Mutating a nanobody against a Kribbella SMI1/KNR4 family protein

The target is an SMI1/KNR4 family protein from Kribbella, possibly a single domain of it: MNDSTMDKVFDRLLSRGVSKSEFRGCSPQEIGEIKARQGVSAIPGEYLCYLQHIGRGAGSFQKGTDAYYPNVLDLKEAAEELLEENGSKIVLGPKSLVFEMHQGYEFAWFPDVETNRPAVNWYSEVSGDEIKEWPSLPAYLMYRLRGG

The starting nanobody, numbered sequentially along its chain: QVQLQESGGGLVQAGGSLRLSCAASGRTDSLKSMGWFRQAPGKEREFVATIFLSSGATYYTDSVKGRFTISRDNAKNTVYLQMNSLKPDDTAVYYCAAAERVSFRYDLQSKYDYWGQGTQVTVSS

Folding the sequences together gives this model.
């Protein structure tokens, strides 16, 4: 079930020229794979909505960013490797889910997927442990859709 | 300690196909990715394709997308590069590479821990 906030994200994609026929959702089996590989027991409702509608793609949206199935399966492990390489003090934790990585040096994650509407955290090796935060997944995605 | 052995290189006419193999031996359970780089005469070694061994996710340089397919056979610890619609510009020594890490900077040579000896691919016009 989409809430109105994810509906606004989808409407914004359509208004930017992505057609509805380009939305590629994940199957229940693919979502189960994401849970297993990310080591989590839950998927927040807004991210579930994202996965069900665009979890495998939405036209040119996020082209050049690793966010879609099957790439999402490897993101938490890759983020942990990046943090270790950079000597970061950030610990992602067992309830975290890494849902985006940009060019291998920036990533976004939910710190606790068991929260009803988790915040989105963002790390870049350029700024290091001075992370950025958004109050929710739709807020983050709407920021991304403003061009950056 | 991991050893990589490429095979399948050779001479082929433009428009033809060739399949490269890379067999890994030794402590292969530590490997998390395997891929291919190539080096043409007078050029730097460049990324071609990689596969993440656990997920099966694949990544390609733009110039080979739609023509080359990387795949794996986990039972044989072997990765393949199927090369179709070959062009003279594909002429190079092809190197297998493997890593004990997952990195989305997979196009950087420094992310790979092990390398094969290389196999020559020559595409004639």
């Amino acid at each position: 079930m989409n809430d109105s906030t994810m509906d606004k994200v989808f409407d914004r994609l359509l208004s930017r020229g992505v057609s509805k026929s380009e939305f590629r959702g994940c199957s229940p089996q693919e979502i189960g794979e994401i849970k297993a590989r990310q080591g989590v027991s839950a998927i927040p409702g807004e991210y579930l909505c994202y996965l069900q509608h665009i979890g495998r793609g939405a036209g040119s949206f996020q082209k050049g960013t690793d966010a879609y199935y099957p790439n999402v399966l490897d993101l938490k492990e890759a983020a942990e490797e990046l943090l270790e390489e950079n000597g970061s003090k950030i610990v992602l934790g067992p309830k975290s889910l890494v849902f985006e990585m940009h060019q291998g040096y920036e990533f976004a994650w939910f710190p606790d997927v068991e929260t009803n509407r988790p915040a989105v955290n963002w790390y870049s090796e350029v700024s290091g442990d001075e992370i950025k935060e958004w109050p929710s997944l739709p807020a983050y995605l709407m920021y991304r859709l403003r061009g950056g | 300690q991991v050893q990589l052995q490429e095979s399948g290189g050779g001479l082929v006419q433009a428009g033809g196909s060739l399949r490269l193999s890379c067999a890994a031996s030794g402590r292969t359970d530590s490997l998390k990715s395997m891929g291919w780089f190539r080096q043409a005469p007078g050029k730097e070694r460049e990324f071609v394709a990689t596969i993440f061994l656990s997920s099966g996710a694949t990544y390609y340089t733009d110039s080979v997308k739609g023509r080359f397919t990387i795949s794996r056979d986990n039972a044989k610890n072997t990765v393949y590069l199927q090369m179709n619609s070959l062009k003279p510009d594909d002429t190079a020594v092809y190197y297998c590479a493997a890593a004990e890490r997952v990195s989305f900077r997979y196009d950087l040579q420094s992310k790979y821990d092990y390398w094969g000896q290389g196999t020559q691919v020559t595409v004639s016009s």

All structures and binding effects here are computed rather than measured, so they may be mistaken.

The first mutant, V102L/R105D, changes CDR3. The nanobody's V102 rests against target E77 and A78, while R105 forms a salt bridge with target E125, hydrogen-bonds to the backbone of G104 and packs against G104 and Y105. The mutant scores far below the starting design, which remains the parent. No reliable binding pose emerges, plausibly because aspartate puts a negative charge near target E125.

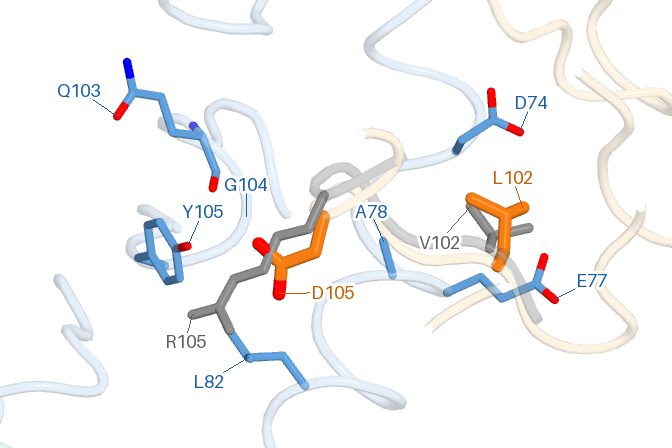
V102L/R105D near target E77, A78, G104 and Y105, with old side chains gray, new ones orange and target residues blue. Dashes in these pictures mark polar contacts in a single prediction; some don't hold up in repeat predictions, and the text doesn't count them.

K32N/R105N replaces the CDR1 lysine that pairs with target E77, along with the arginine that pairs with E125. It is predicted to impair binding severely, and the model cannot place it confidently. Asparagine is short and neutral, so it can maintain neither salt bridge.

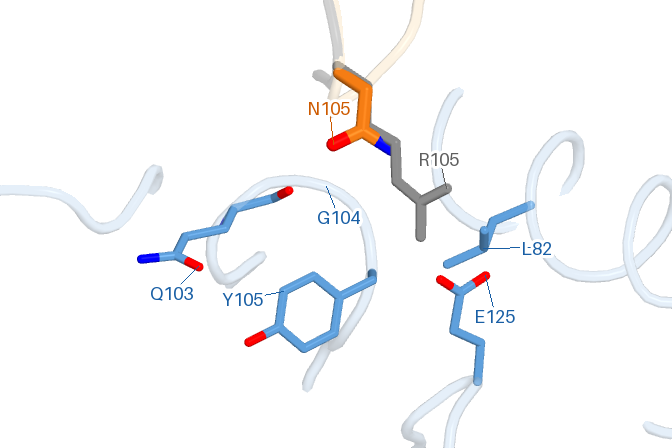
R105N overlaid on the parent's pose, near target G104, Y105 and E125.

F104Y/R105V again changes R105, together with F104, whose ring lies against target D66, D74, L75, A78 and M101. This pair is expected to hurt badly. Its pose is uncertain, but valine cannot supply arginine's polar contacts, and the added hydroxyl may fit poorly.

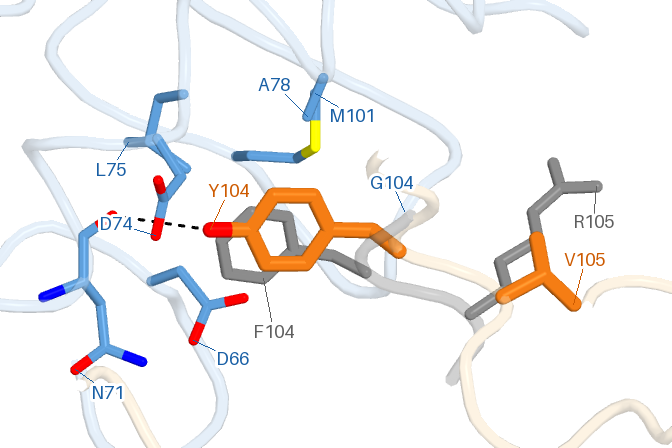
F104Y/R105V with target D66, D74, L75, A78, M101 and G104.

R105Y/K111D alters the CDR3 residues that form salt bridges with target E125 and E85, respectively. The mutant falls far below the parent and has no dependable pose. Both positive charges are gone, and the new aspartate may repel target E85.

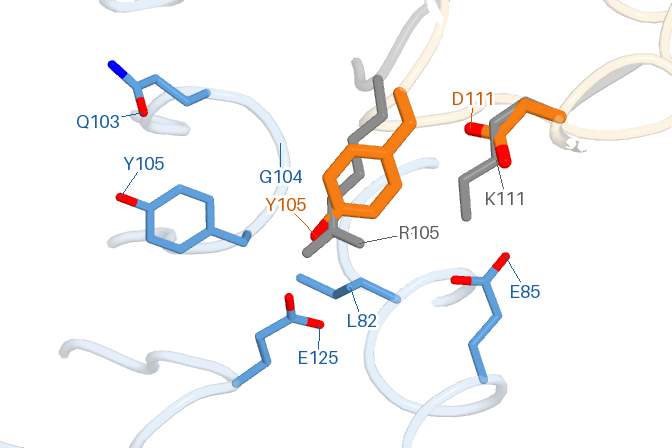
R105Y/K111D superimposed on the parent's pose, near target E85, Y105 and E125.

F52M/F104R exchanges the CDR2 phenylalanine that covers target D74 and the CDR3 phenylalanine beside L75, A78 and M101. Predicted binding is essentially unchanged, and the parent stays. M52 still lies against target D74. R104 gives up packing on target D74 and L75, keeps A78 and M101, and forms a salt bridge with D66. The nanobody's A57 also settles against target P70 and N71, and its V102 backbone hydrogen-bonds to target E81. Gains and losses may simply balance.

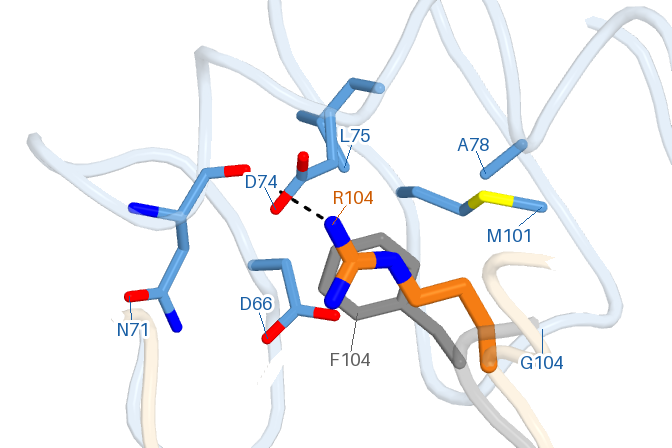
F104R with target D66, D74, L75, A78 and M101.

In F52Y/S55R, both mutations lie in CDR2. F52 touches target D74, and S55 hydrogen-bonds to that aspartate while packing against L73. A large drop in binding is predicted, with no trustworthy pose. Arginine may be too bulky for the serine's place, although the tyrosine could also contribute.

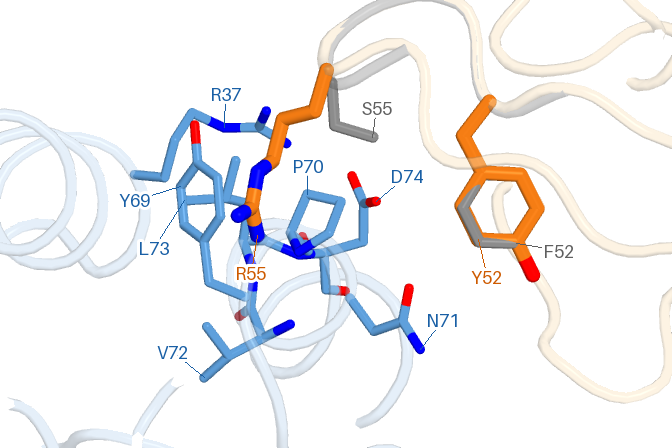
F52Y/S55R laid onto the parent's pose, near target R37, L73 and D74.

S54W/A57W enlarges two small CDR2 residues. S54 hydrogen-bonds to target R37, and A57 only grazes target P70, N71 and D74. The mutant scores far below the parent and cannot be positioned with confidence. There may be too little room for one or both indole rings.

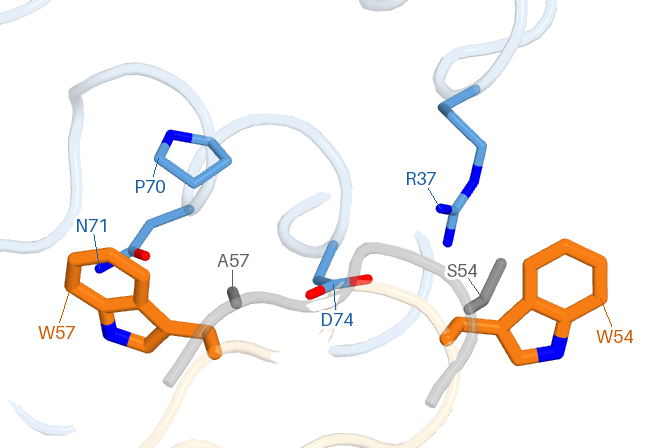
S54W/A57W with target R37, P70, N71 and D74.

Y59L/V102L replaces the CDR2 tyrosine that packs against and hydrogen-bonds to target N71, and the valine beside target E77 and A78. It scores about level with the parent and is not kept. L59 only brushes target D66 and N71, but L102 extends its packing to D74, and the nanobody's F104 reaches target N71. The extra packing may offset the lost hydrogen bond. Since V102L is tolerated here, R105D is the likelier problem in the first mutant.

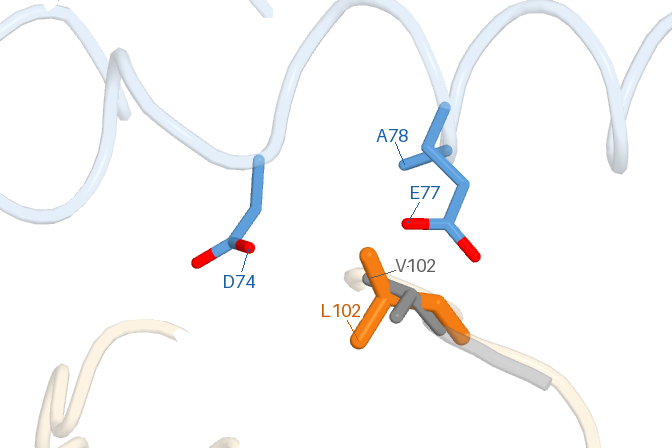
V102L with target D74, E77 and A78.

F52Q/R105W changes the ring over target D74 and the arginine paired with target E125. It is predicted to impair binding greatly, leaving no credible pose. Five different replacements of R105 have now fared badly. Each comes with a second mutation, but the pattern suggests that arginine's charge and reach matter.

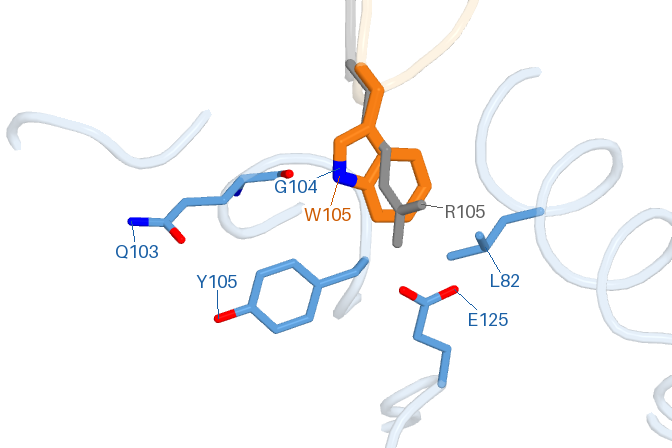
R105W placed on the parent's pose, near target G104, Y105 and E125.

S54A/D107P removes the hydroxyl that bonds to target R37 and replaces a CDR3 aspartate that has no lasting target contact. The pair is expected to hurt. A54 makes only faint contact with target R37, and P107 stays off the interface. The missing hydrogen bond, a loop constrained by proline, or both could be responsible.

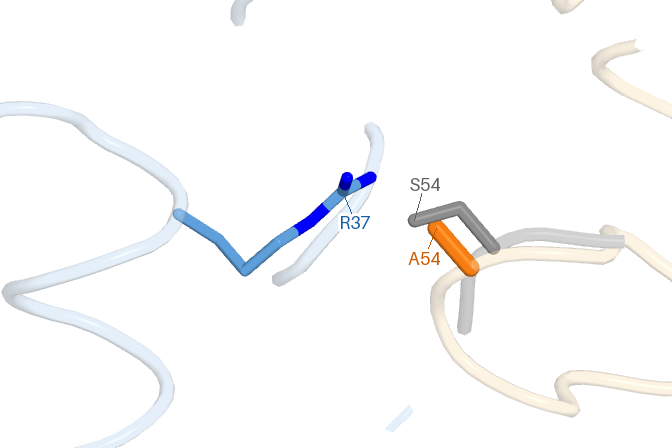
S54A with target R37.

F104M/Y106V changes the ring beside target L75, A78 and M101, plus a CDR3 tyrosine without persistent contacts. This mutant scores above the parent and takes its place. M104 packs against target D74, L75, A78 and M101, while V106 has no regular contact. The nanobody's Y59 gains a hydrogen bond to target D66 but stops packing on N71, and its R105 loses packing on target Y105. Flexible methionine may fit this partly hydrophobic patch better, though its effect cannot be separated from that of Y106V.

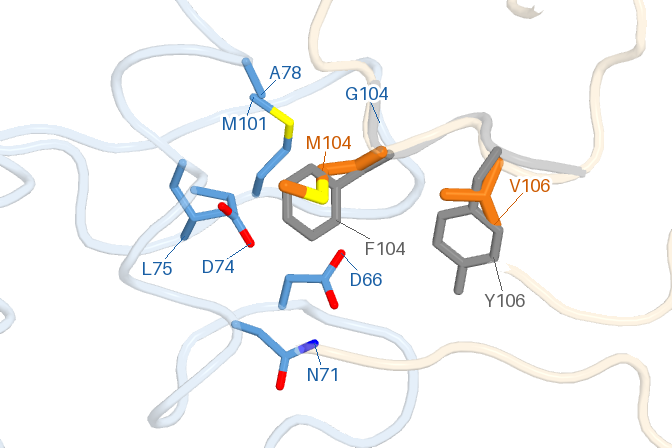
F104M/Y106V with target D74, L75, A78 and M101.

S55D/Y59L is made on this new parent, where S55 contacts target L73 and D74, and Y59 hydrogen-bonds to target D66 and N71 and packs against D66. It scores far lower, with no convincing pose. Y59L was tolerated in an earlier combination, so suspicion falls mainly on placing an aspartate beside target D74.

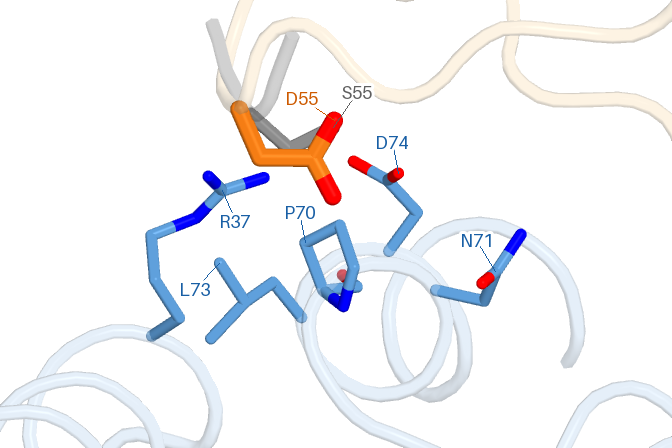
S55D overlaid on the parent's pose, near target R37, L73 and D74.

S55P/Y59P puts proline at the same positions, replacing the hydrogen-bond partners of target D74, D66 and N71. Predicted binding is strongly impaired. P55 loses the serine's contacts, and P59 makes no stable ones. The backbones of nanobody residues 54 and 55 now bond to target R37 in place of the S54 side chain, and M104 shifts from target D74 to D66. The prolines probably distort CDR2 as well as removing its polar contacts.

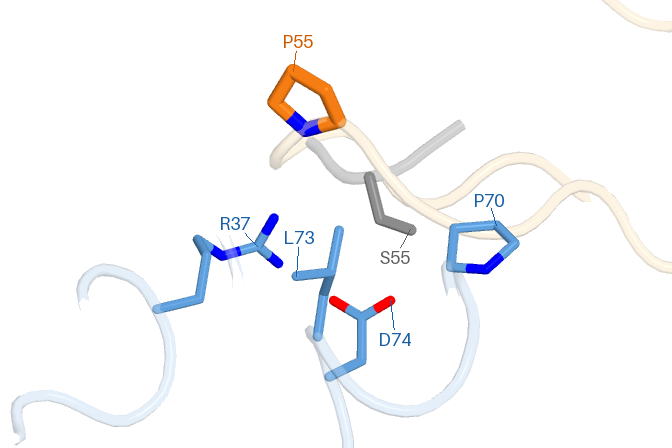
S55P with target R37, L73 and D74.

D29F/D107N replaces aspartates in CDR1 and CDR3, neither of which consistently touches the target. It is predicted to improve binding and becomes the parent. The new residues make no steady contacts either, so contacts do not explain the gain. Shedding negative charge may suit this acidic target surface.

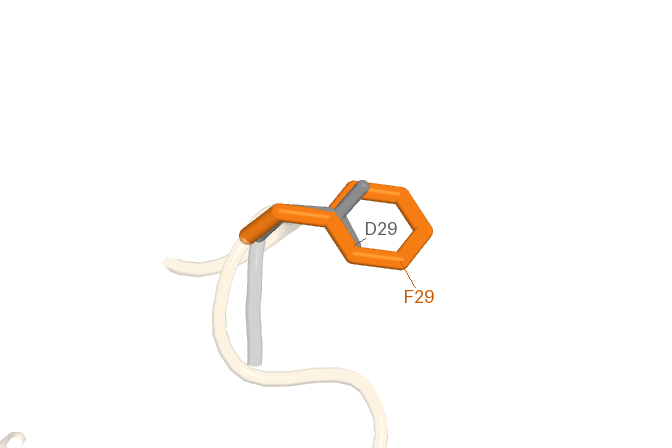
D29F, with no target residue close enough to be drawn.

S54R/Y59K changes the serine bonded to target R37 and the tyrosine bonded to target D66 and N71. The pair is expected to help, and both mutations are kept. K59 forms a salt bridge with target D66 and retains a hydrogen bond to N71. R54 packs against target R37 despite their like charges, and M104 loses its packing on target D74. The new salt bridge is a plausible source of the gain, but neither mutation is tested alone.

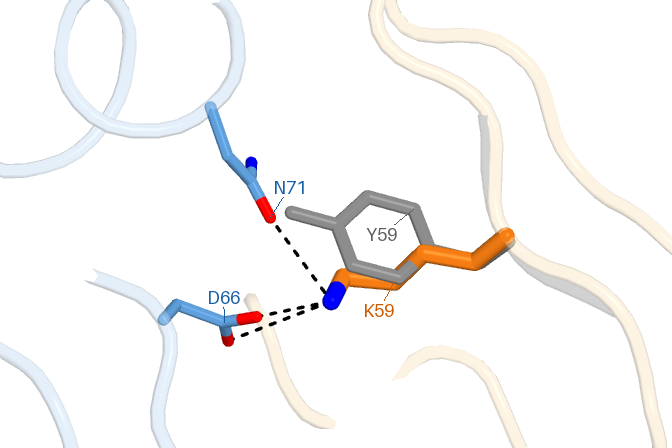
Y59K with target D66 and N71.

The best design carries D29F/S54R/Y59K/F104M/Y106V/D107N. It scores far above the starting nanobody and has a confidently predicted interface.

Its sequence is: QVQLQESGGGLVQAGGSLRLSCAASGRTFSLKSMGWFRQAPGKEREFVATIFLRSGATKYTDSVKGRFTISRDNAKNTVYLQMNSLKPDDTAVYYCAAAERVSMRVNLQSKYDYWGQGTQVTVSS

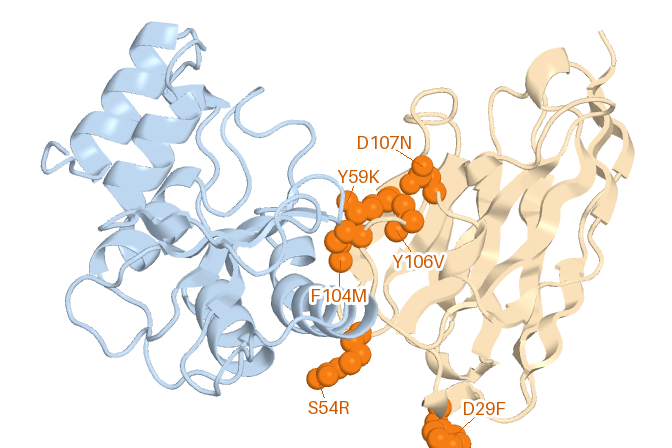
The final complex, with the target pale blue, the nanobody pale orange and side chains that differ from the start shown as orange spheres.

The predictions favor a binder that meets this target's acidic residues with long, positive side chains: K32 for target E77, K59 for D66, K111 for E85 and, most consistently, R105 for E125 and the neighboring G104 and Y105. At nanobody position 104, methionine suits the patch formed by target L75, A78 and M101, though phenylalanine and arginine are also accommodated. Nearby, V102 covers target E77 and A78, and R101 lies against target E81.

In CDR2, the predictions favor a small hydrogen-bonding serine at 55 for target D74, a hydrophobic residue at 52 over that same aspartate, and a small alanine at 57 against target P70 and N71. Position 54 accepts serine or arginine beside target R37. The changes to avoid, all judged from paired mutations, are replacing R105, placing aspartate at 55, 105 or 111, crowding 54, 55 and 57 with bulky residues such as the tryptophan pair or arginine at 55, and introducing prolines into CDR2.